# Fitting a minibinder to a Clostridiaceae flavodoxin

Target flavodoxin: MKSIVIYESVHHGNTEKVAKAMVEELNAECIRAQDLNLEKLKDYDLIGFGSGIFYNKFHKNILKLVGNIGKVNGKKAVVFSTSGQGRESSNKSLRKQLEEKGFKVIGSFACKGFDTFGPLKLLGGIGKGRPDQKDIEEAKKFVLGLEKNL

Starting 92-residue minibinder: QPIFSEASFTDEELALARREVGDMDAFRRILRVLEENLDELARAYRRYRASDDPADQAAFYAVLDRLKARARERGIDQETIDDVFEFMFADD

The predicted pose of the binder on its target:
């Protein structure tokens, strides 16, 4: 099984940390959405898609990339996100879009990501840093569980 | 010192803003709008980050919508406003 994780993490922050944990566990290739050549997607059996969430949507680079994918025949995908509340329900729209393209979405993962970029680090107040090591372990456990469906 | 000012960014973060936004005059003007409304924004942001309630996320986005409208009233085009707000506030 050949896998690739496609992510967008403009601040090189929380989503990148989660993507790299998944990549390590899957022994996958890893690339940012803005750098991907769509012709290479045919070479992979499992494709991961991930970014942060804004207005309940994945980053525009992920949405643009998925919008440009032609129909596929049951190619396997997973979706993942980091966001302030870490809700898996934020993944539903992208999952449906991938299914409409013909992907078989075999998993969905979300976790909290506390952004410390620019002035937001001054507004964040006192809170535990997320993703923490437990969150990273949950991301690895998630992708290990996928092997049963590969 | 204002919280929403260029002084609150590192040089690397400003370089990233230049690449992602492009129009740094508009970026600075939007920062002023955010600073003028700091108390409302900070309260909503902190509540959103501390809560699992979807209503608190919705309240935060409603504040962002009002601030986007105030930036538009300043003559900043909508595409630039959307790009700056995504850059500033998208969870990554």
């Amino acid at each position: 099984m050949k896998s690739i994780v496609i992510y967008e993490s403009v601040h090189h922050g929380n989503t990148e940390k989660v993507a790299k944990a998944m990549v390590e566990e899957l022994n996958a290739e890893c690339i940012r959405a803005q750098d991907l050549n769509l012709e290479k997607l045919k070479d992979y059996d499992l494709i991961g898609f991930g970014s942060g969430i804004f207005y309940n949507k994945f980053h525009k680079n992920i949405l643009k990339l998925v919008g440009n994918i032609g129909k596929v025949n049951g190619k396997k995908a997973v979706v993942f996100s980091t966001s302030g509340q870490g809700r898996e329900s934020s993944n539903k729209s992208l999952r449906k879009q991938l299914e409409e393209k013909g992907f078989k979405v075999i998993g969905s993962f979300a976790c909290k990501g506390f952004d410390t970029f620019g002035p937001l680090k001054l507004l964040g107040g006192i809170g535990k840093g997320r993703p923490d090591q437990k969150d990273i372990e949950e991301a690895k456990k998630f992708v290990l569980g996928l092997e049963k469906n590969l | 010192q204002p919280i929403f000012s260029e002084a609150s960014f590192t040089d690397e973060e400003l370089a990233l803003a230049r690449r992602e936004v492009g129009d740094m005059d508009a970026f600075r003007r939007i920062l002023r709008v955010l600073e003028e409304n700091l108390d409302e924004l900070a309260r909503a942001y902190r509540r959103y980050r501390a809560s699992d309630d979807p209503a608190d996320q919705a309240a935060f986005y409603a504040v962002l919508d009002r601030l986007k409208a105030r930036a538009r009233e300043r003559g900043i085009d909508q595409e630039t406003i959307d790009d700056v707000f995504e850059f500033m506030f998208a969870d990554d």

The site consists mostly of target loops. Ser9 to Thr15 cradle the binder's C-terminus, Phe54 and Tyr55 form an aromatic ridge, and Phe117 to Leu123 offer a largely hydrophobic patch. Target Gly84, Gln85, Lys112 and Phe114 face the binder's central loop, between helices 2 and 3.

Nothing here is measured in a lab: both the structures and the outcomes are computed predictions. Each round makes one or two swaps in the incumbent, the best binder so far.

## The aromatic ridge and hydrophobic patch

Problem 1. Binder Phe85, in helix 4, rests against target Phe54. Does Phe85→His cost us anything in binding?

Solution. No cost; predicted binding holds, and the incumbent stays. His85 still meets target Phe54, suggesting that either ring serves here.

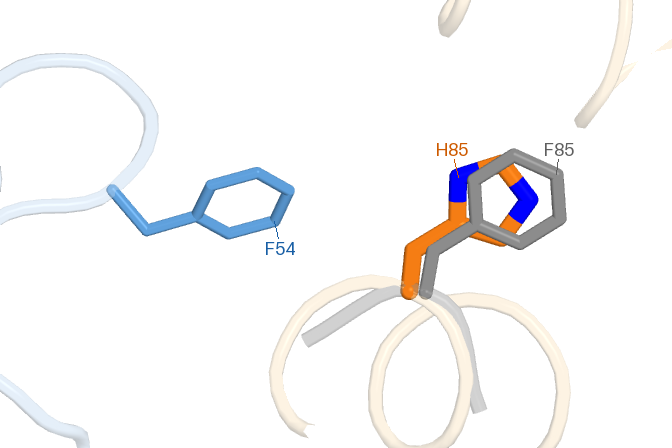
Phe85→His beside target Phe54, with the old side chain gray, the new one orange and target residues blue. Dashes in these pictures mark polar contacts in a single prediction; the text counts only contacts that most of the models share.

Problem 2. Binder Glu13, in helix 1, touches target Phe117, hydrogen-bonds to the Gly118 backbone and forms a salt bridge with Lys121. Binder Tyr45, in helix 2, lies against target Leu120 and Leu123. Should we prioritize Glu13→Trp with Tyr45→Met?

Solution. No particular reason; predicted binding is about unchanged, and neither swap is kept. Trp13 retains only the target Phe117 contact, while Met45 reaches both leucines. New hydrophobic contacts elsewhere may offset the lost polar bonds.

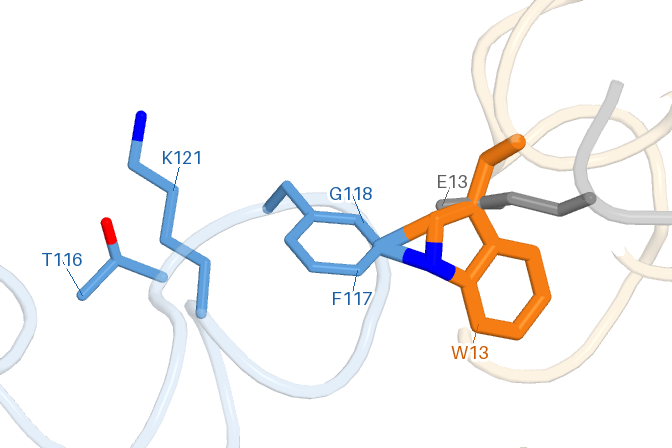
Glu13→Trp with target Thr116, Phe117, Gly118 and Lys121.

Problem 3. Binder loop residue Phe9 covers target Phe117, Gly118 and Pro119, while binder Asp52, in the central loop, pairs with target Lys112. Does Phe9→Tyr with Asp52→His give the target a stronger partner than the incumbent?

Solution. No, a weaker one is predicted, and the pair is dropped. Tyr9 keeps the same neighbors, but His52 only grazes target Gln85 and Lys112. The lost salt bridge is a plausible cause, though neither swap is tested alone.

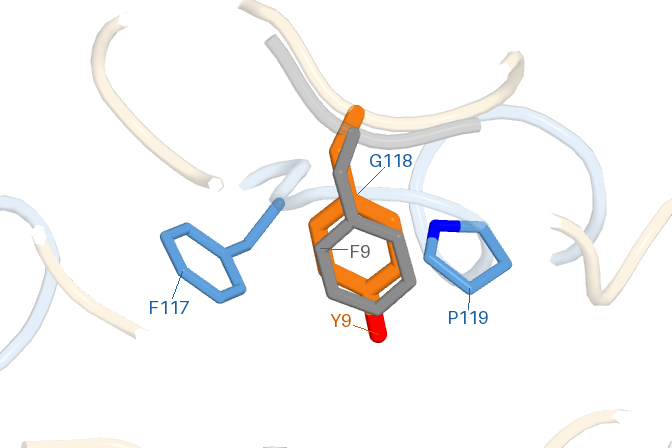
Phe9→Tyr with target Phe117, Gly118 and Pro119.

Problem 4. Binder Lys68, in helix 3, leans on target Tyr55. Does Lys68→Ile cost any binding?

Solution. No cost; modelled binding holds, and the incumbent keeps lysine. Ile68 hardly reaches target Tyr55, so this contact appears dispensable.

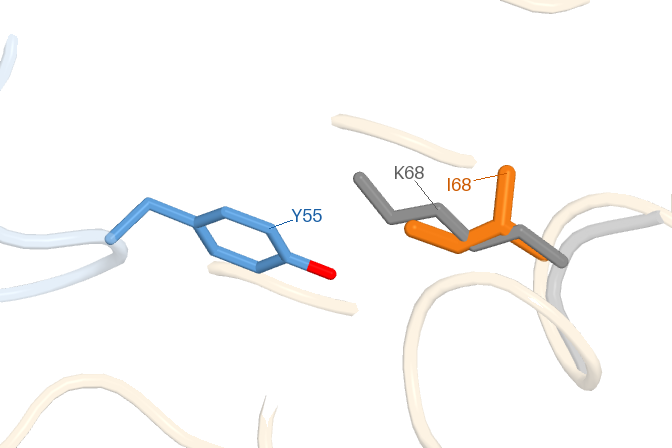
Lys68→Ile beside target Tyr55.

Problem 5. Binder Leu16, in helix 1, touches target His11 and Phe117. Does Leu16→Ala deserve priority when choosing binders to make?

Solution. Not particularly; expected binding is much the same, so Leu16 stays. Alanine makes no lasting target contact. The leucine may contribute little, or a new salt bridge from binder Arg49 to target Asp115 may compensate.

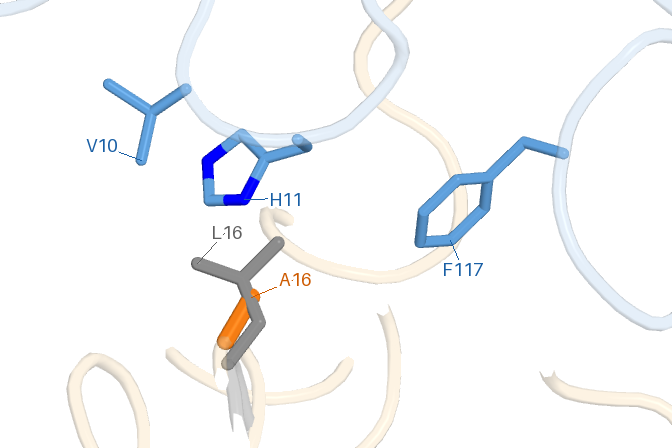
Leu16→Ala with target Val10, His11 and Phe117.

Problem 6. Binder Glu13 still engages target Phe117, Gly118 and Lys121. Could you check whether Glu13→Tyr alone makes a stronger partner?

Solution. It makes a weaker one in the prediction, so Glu13 stays. Tyr13 lies against target Phe117 and Gly118 without the hydrogen bond or salt bridge. Tryptophan loses those too in round 2 with no net penalty, so they cannot be the whole explanation. Binder Phe9 slipping off target Phe117 may contribute.

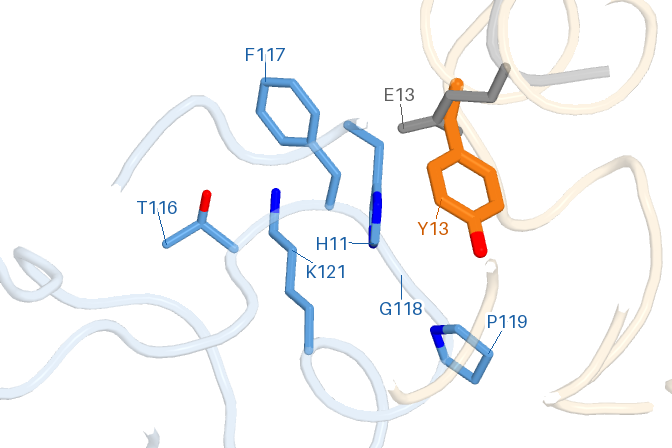
Glu13→Tyr with target His11, Thr116 to Pro119, and Lys121.

## The central loop and the contacts flanking it

Problem 7. Binder Arg49, in the central loop, sits against target Phe114. Does Arg49→Asn cost us anything?

Solution. No, it gains predicted binding and becomes the incumbent. Asn49 keeps the target Phe114 contact. In the binder's tail, Asp91 now nestles against target Ile53, and Asp92 adds hydrogen bonds to target Thr15 and Asp115. The shorter, neutral side chain may let the tail seat better, though the local contacts do not explain how.

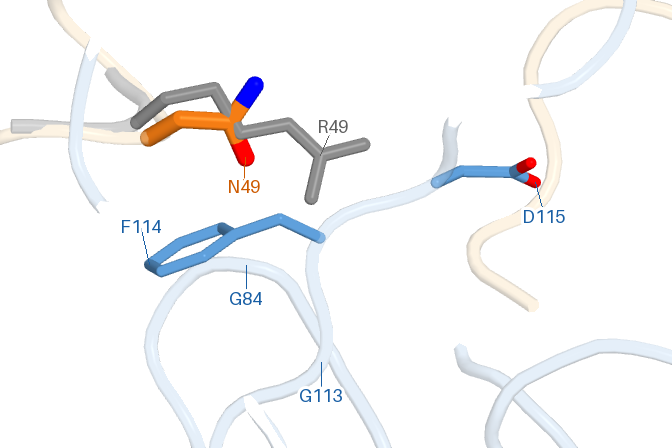
Arg49→Asn with target Gly84, Gly113, Phe114 and Asp115.

Problem 8. Binder Asp52 pairs with target Lys112 and now bonds through its backbone to target Arg87. Binder Tyr61, in helix 3, touches target Phe54 and Tyr55 and hydrogen-bonds to the latter's backbone. Should we prioritize Asp52→Tyr with Tyr61→Trp?

Solution. No, set the pair aside; predicted binding falls. Tyr52 reaches target Gly84, Phe114 and Lys128, and Trp61 meets target Tyr55 and Asn56. These contacts apparently fail to repay the lost salt bridge and side-chain hydrogen bond, though either swap could be responsible.

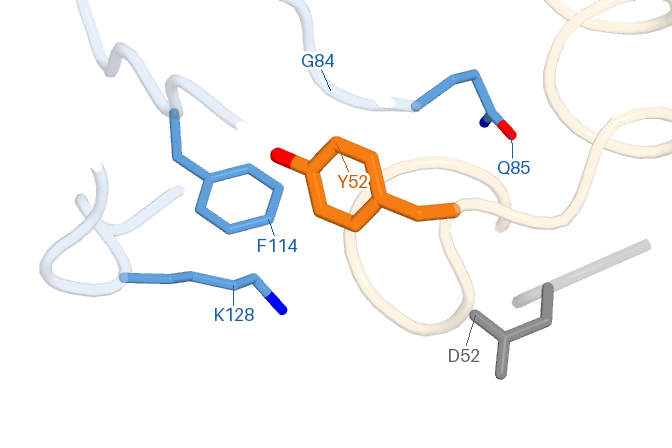
Asp52→Tyr with target Gly84, Gln85, Phe114 and Lys128, the old binder overlaid on the new pose.

Problem 9. Binder Glu86, in helix 4, touches target Phe54 and forms a salt bridge with target Lys60. Does Glu86→Gln give the target a stronger partner?

Solution. No, a weaker one is computed, and Glu86 stays. Gln86 keeps target Phe54 but loses Lys60. Because glutamine is nearly the same size, the missing charge is the likely cause.

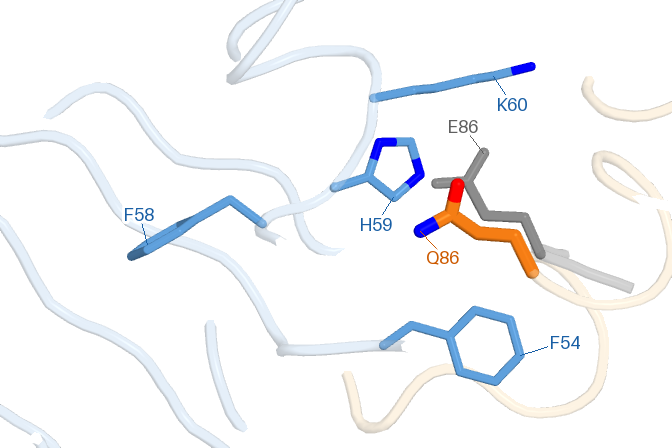
Glu86→Gln with target Phe54, Phe58, His59 and Lys60.

Problem 10. Binder loop residue Ser8 touches target Pro119 and bonds through its backbone to Lys121, while binder Asn49 meets target Phe114. Does Ser8→Ala with Asn49→Arg cost any binding?

Solution. Yes, predicted binding drops, and the incumbent stands. Ala8 keeps only target Pro119, and Arg49 merely brushes target Phe114 and Asp115. Tail contacts gained in round 7 disappear, so undoing that swap probably matters, though Ala8 may share the blame.

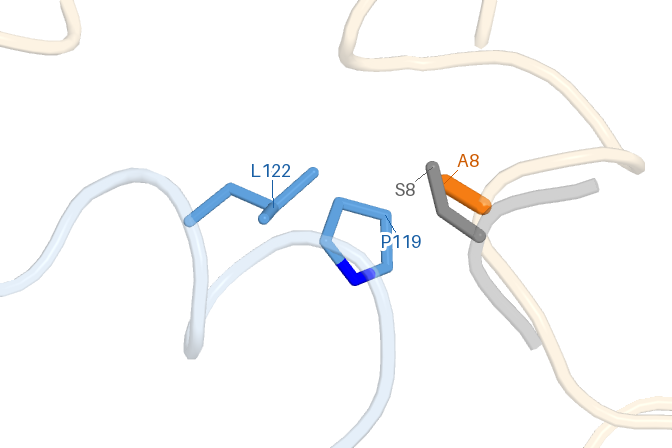
Ser8→Ala with target Pro119 and Leu122.

Problem 11. Binder Glu86 spans target Phe54 and Lys60. Should we prioritize Glu86→Asp?

Solution. No, deprioritize it; modelled binding falls. Asp86 touches target Phe54 but forms no salt bridge. Together with round 9, this suggests that the position needs reach as well as charge.

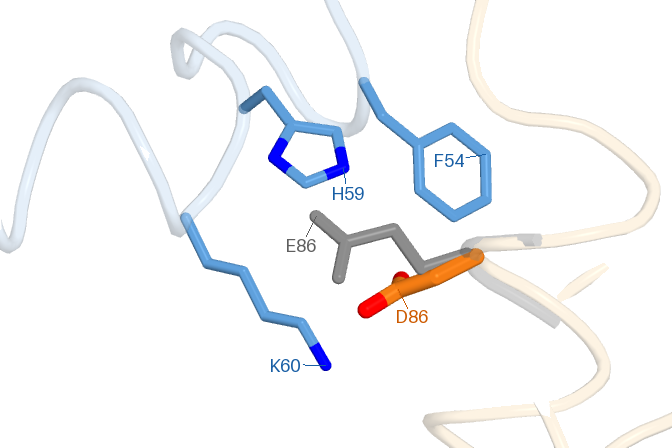
Glu86→Asp with target Phe54, His59 and Lys60.

## Helix 3 along the ridge

Problem 12. Binder Leu64, in helix 3, fits against target Phe54 and Tyr55, while binder Asp52 engages target Lys112 and Arg87. Does Asp52→Ser with Leu64→Phe make a stronger partner?

Solution. No, a far weaker one is predicted, and both swaps are discarded. Ser52 keeps the backbone bond to target Arg87 but loses the salt bridge, and Phe64 still touches both rings. Crowding at the ridge may compound the lost charge, but the effects cannot be separated.

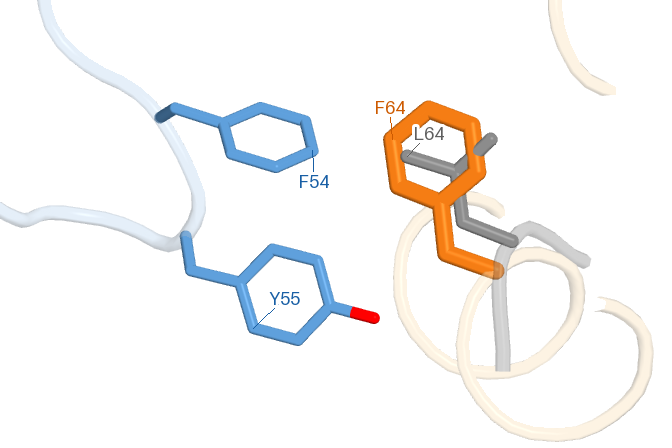
Leu64→Phe with target Phe54 and Tyr55.

Problem 13. Binder Ile3, near the N-terminus, touches target Leu122, while binder Tyr61 lies on the ridge and bonds to the target Tyr55 backbone. Does Ile3→Leu with Tyr61→Ile cost us anything?

Solution. Yes, a great deal of predicted binding is lost, so the incumbent stays. Leu3 spreads over target Pro119, Leu122 and Leu123, whereas Ile61 retains only a nonpolar contact with target Tyr55. Binder Leu64 also leaves target Phe54. A loosened grip on the ridge seems the likelier cause, although neither swap is isolated.

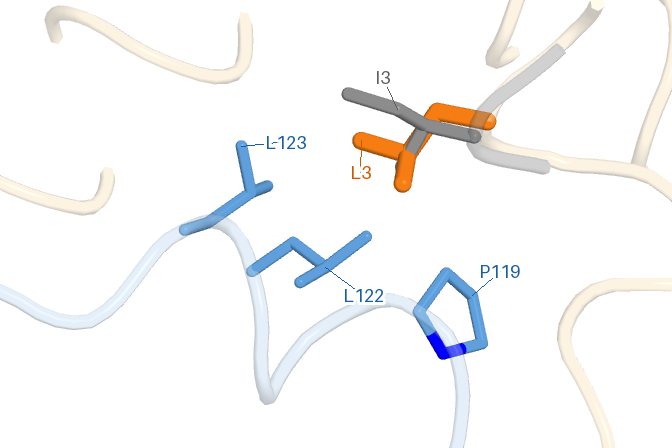
Ile3→Leu with target Pro119, Leu122 and Leu123.

Problem 14. Binder Pro54 begins helix 3 against target Arg87, and binder Tyr61 offers its hydroxyl to the target Tyr55 backbone. Should Pro54→Ala with Tyr61→Phe get priority?

Solution. No, pass it over; expected binding falls. Ala54 has no stable target contact, and Phe61 touches target Tyr55 and Asn56 without a hydrogen bond. Losing the hydroxyl, or proline's contact and rigidity, could explain the decline.

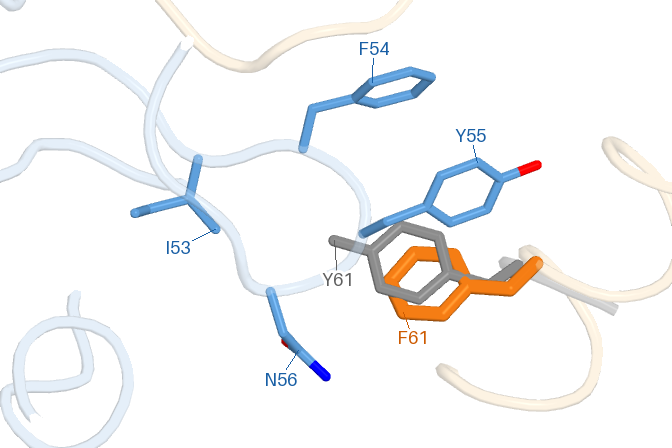
Tyr61→Phe with target Ile53, Phe54, Tyr55 and Asn56.

## The tail and central loop

Problem 15. The binder's terminal Asp92 hydrogen-bonds to target Ser9 and Thr15 and to the backbone of the loop between them. Does Asp92→Asn give the target a stronger partner?

Solution. No, the prediction is a weaker one, and Asp92 stays. Asn92 remains in the cradle but loses bonds to the target His11 and His12 backbone. This loop normally holds the flavin cofactor's phosphate in flavodoxins, so it plausibly prefers a charged carboxylate to a neutral amide.

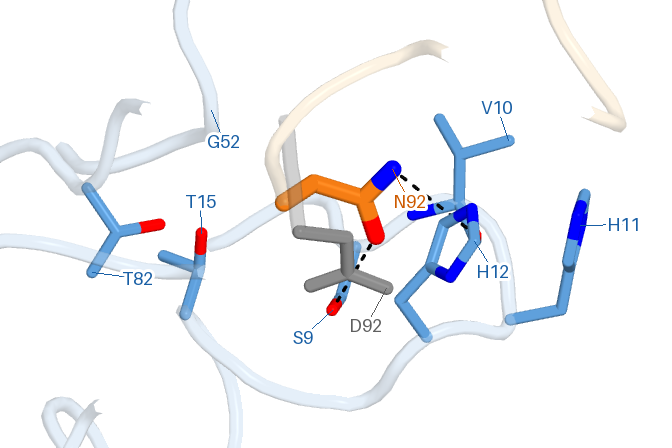
Asp92→Asn with target Ser9 to His12, Thr15, Gly52 and Thr82.

Problem 16. Binder Ala42, in helix 2, skims target Leu123, while binder Ala50, in the central loop, has no consistent target contact. Does Ala42→Ser with Ala50→Gly cost any binding?

Solution. No, the pair gains predicted binding and becomes the incumbent. Ser42 still only skims target Leu123. Gly50 forms a backbone-to-backbone hydrogen bond with target Gly84, and binder Asn49 does likewise with target Ile126 and Gly127. Glycine's flexibility may let the loop settle closer, though a contribution from Ser42 cannot be excluded.

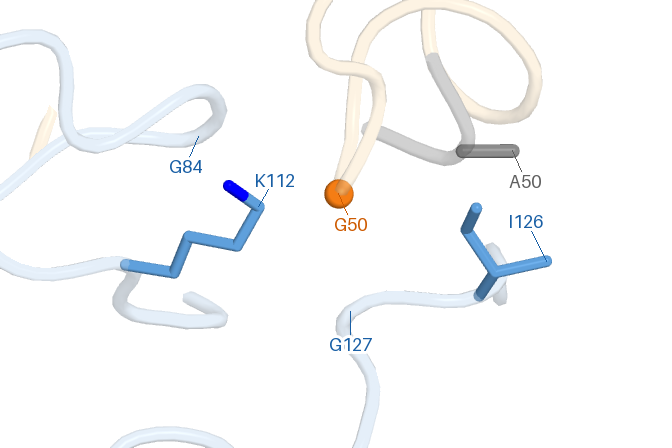
Ala50→Gly with target Gly84, Lys112, Ile126 and Gly127.

## The whole interface

The best design overall: QPIFSEASFTDEELALARREVGDMDAFRRILRVLEENLDELSRAYRRYNGSDDPADQAAFYAVLDRLKARARERGIDQETIDDVFEFMFADD

It carries Ala42→Ser, Arg49→Asn and Ala50→Gly. Its interface is confidently modelled, and its predicted binding is far better than the starting design's.

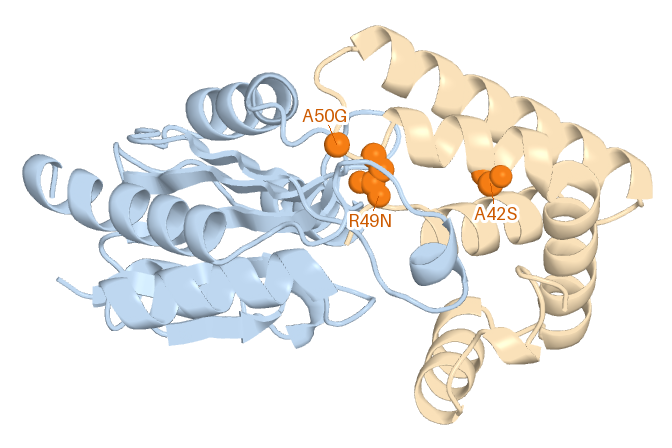
The final complex, with the target pale blue, the binder pale orange and side chains that differ from the start as orange spheres.

The predictions favor a binder with precisely placed acids: aspartate at 92 for the target's Ser9 to Thr15 cradle, and glutamate at 86 to reach target Lys60. They also favor a compact central loop, with asparagine at 49 and glycine at 50, the latter tested only alongside Ser42.

On the less direct evidence of paired swaps, they favor keeping binder Asp52 opposite target Lys112, and binder Tyr61 and Leu64 on the aromatic ridge. Binder Phe4, Phe9 and Tyr45 cover the hydrophobic patch, while positions 16, 68 and 85 tolerate the swaps tried.

For predicted binding, avoid neutralizing binder Glu86 or Asp92, shortening Glu86, restoring Arg49 or placing tyrosine at 13. Be wary, too, of trading a salt bridge or Tyr61's hydrogen bond for extra bulk.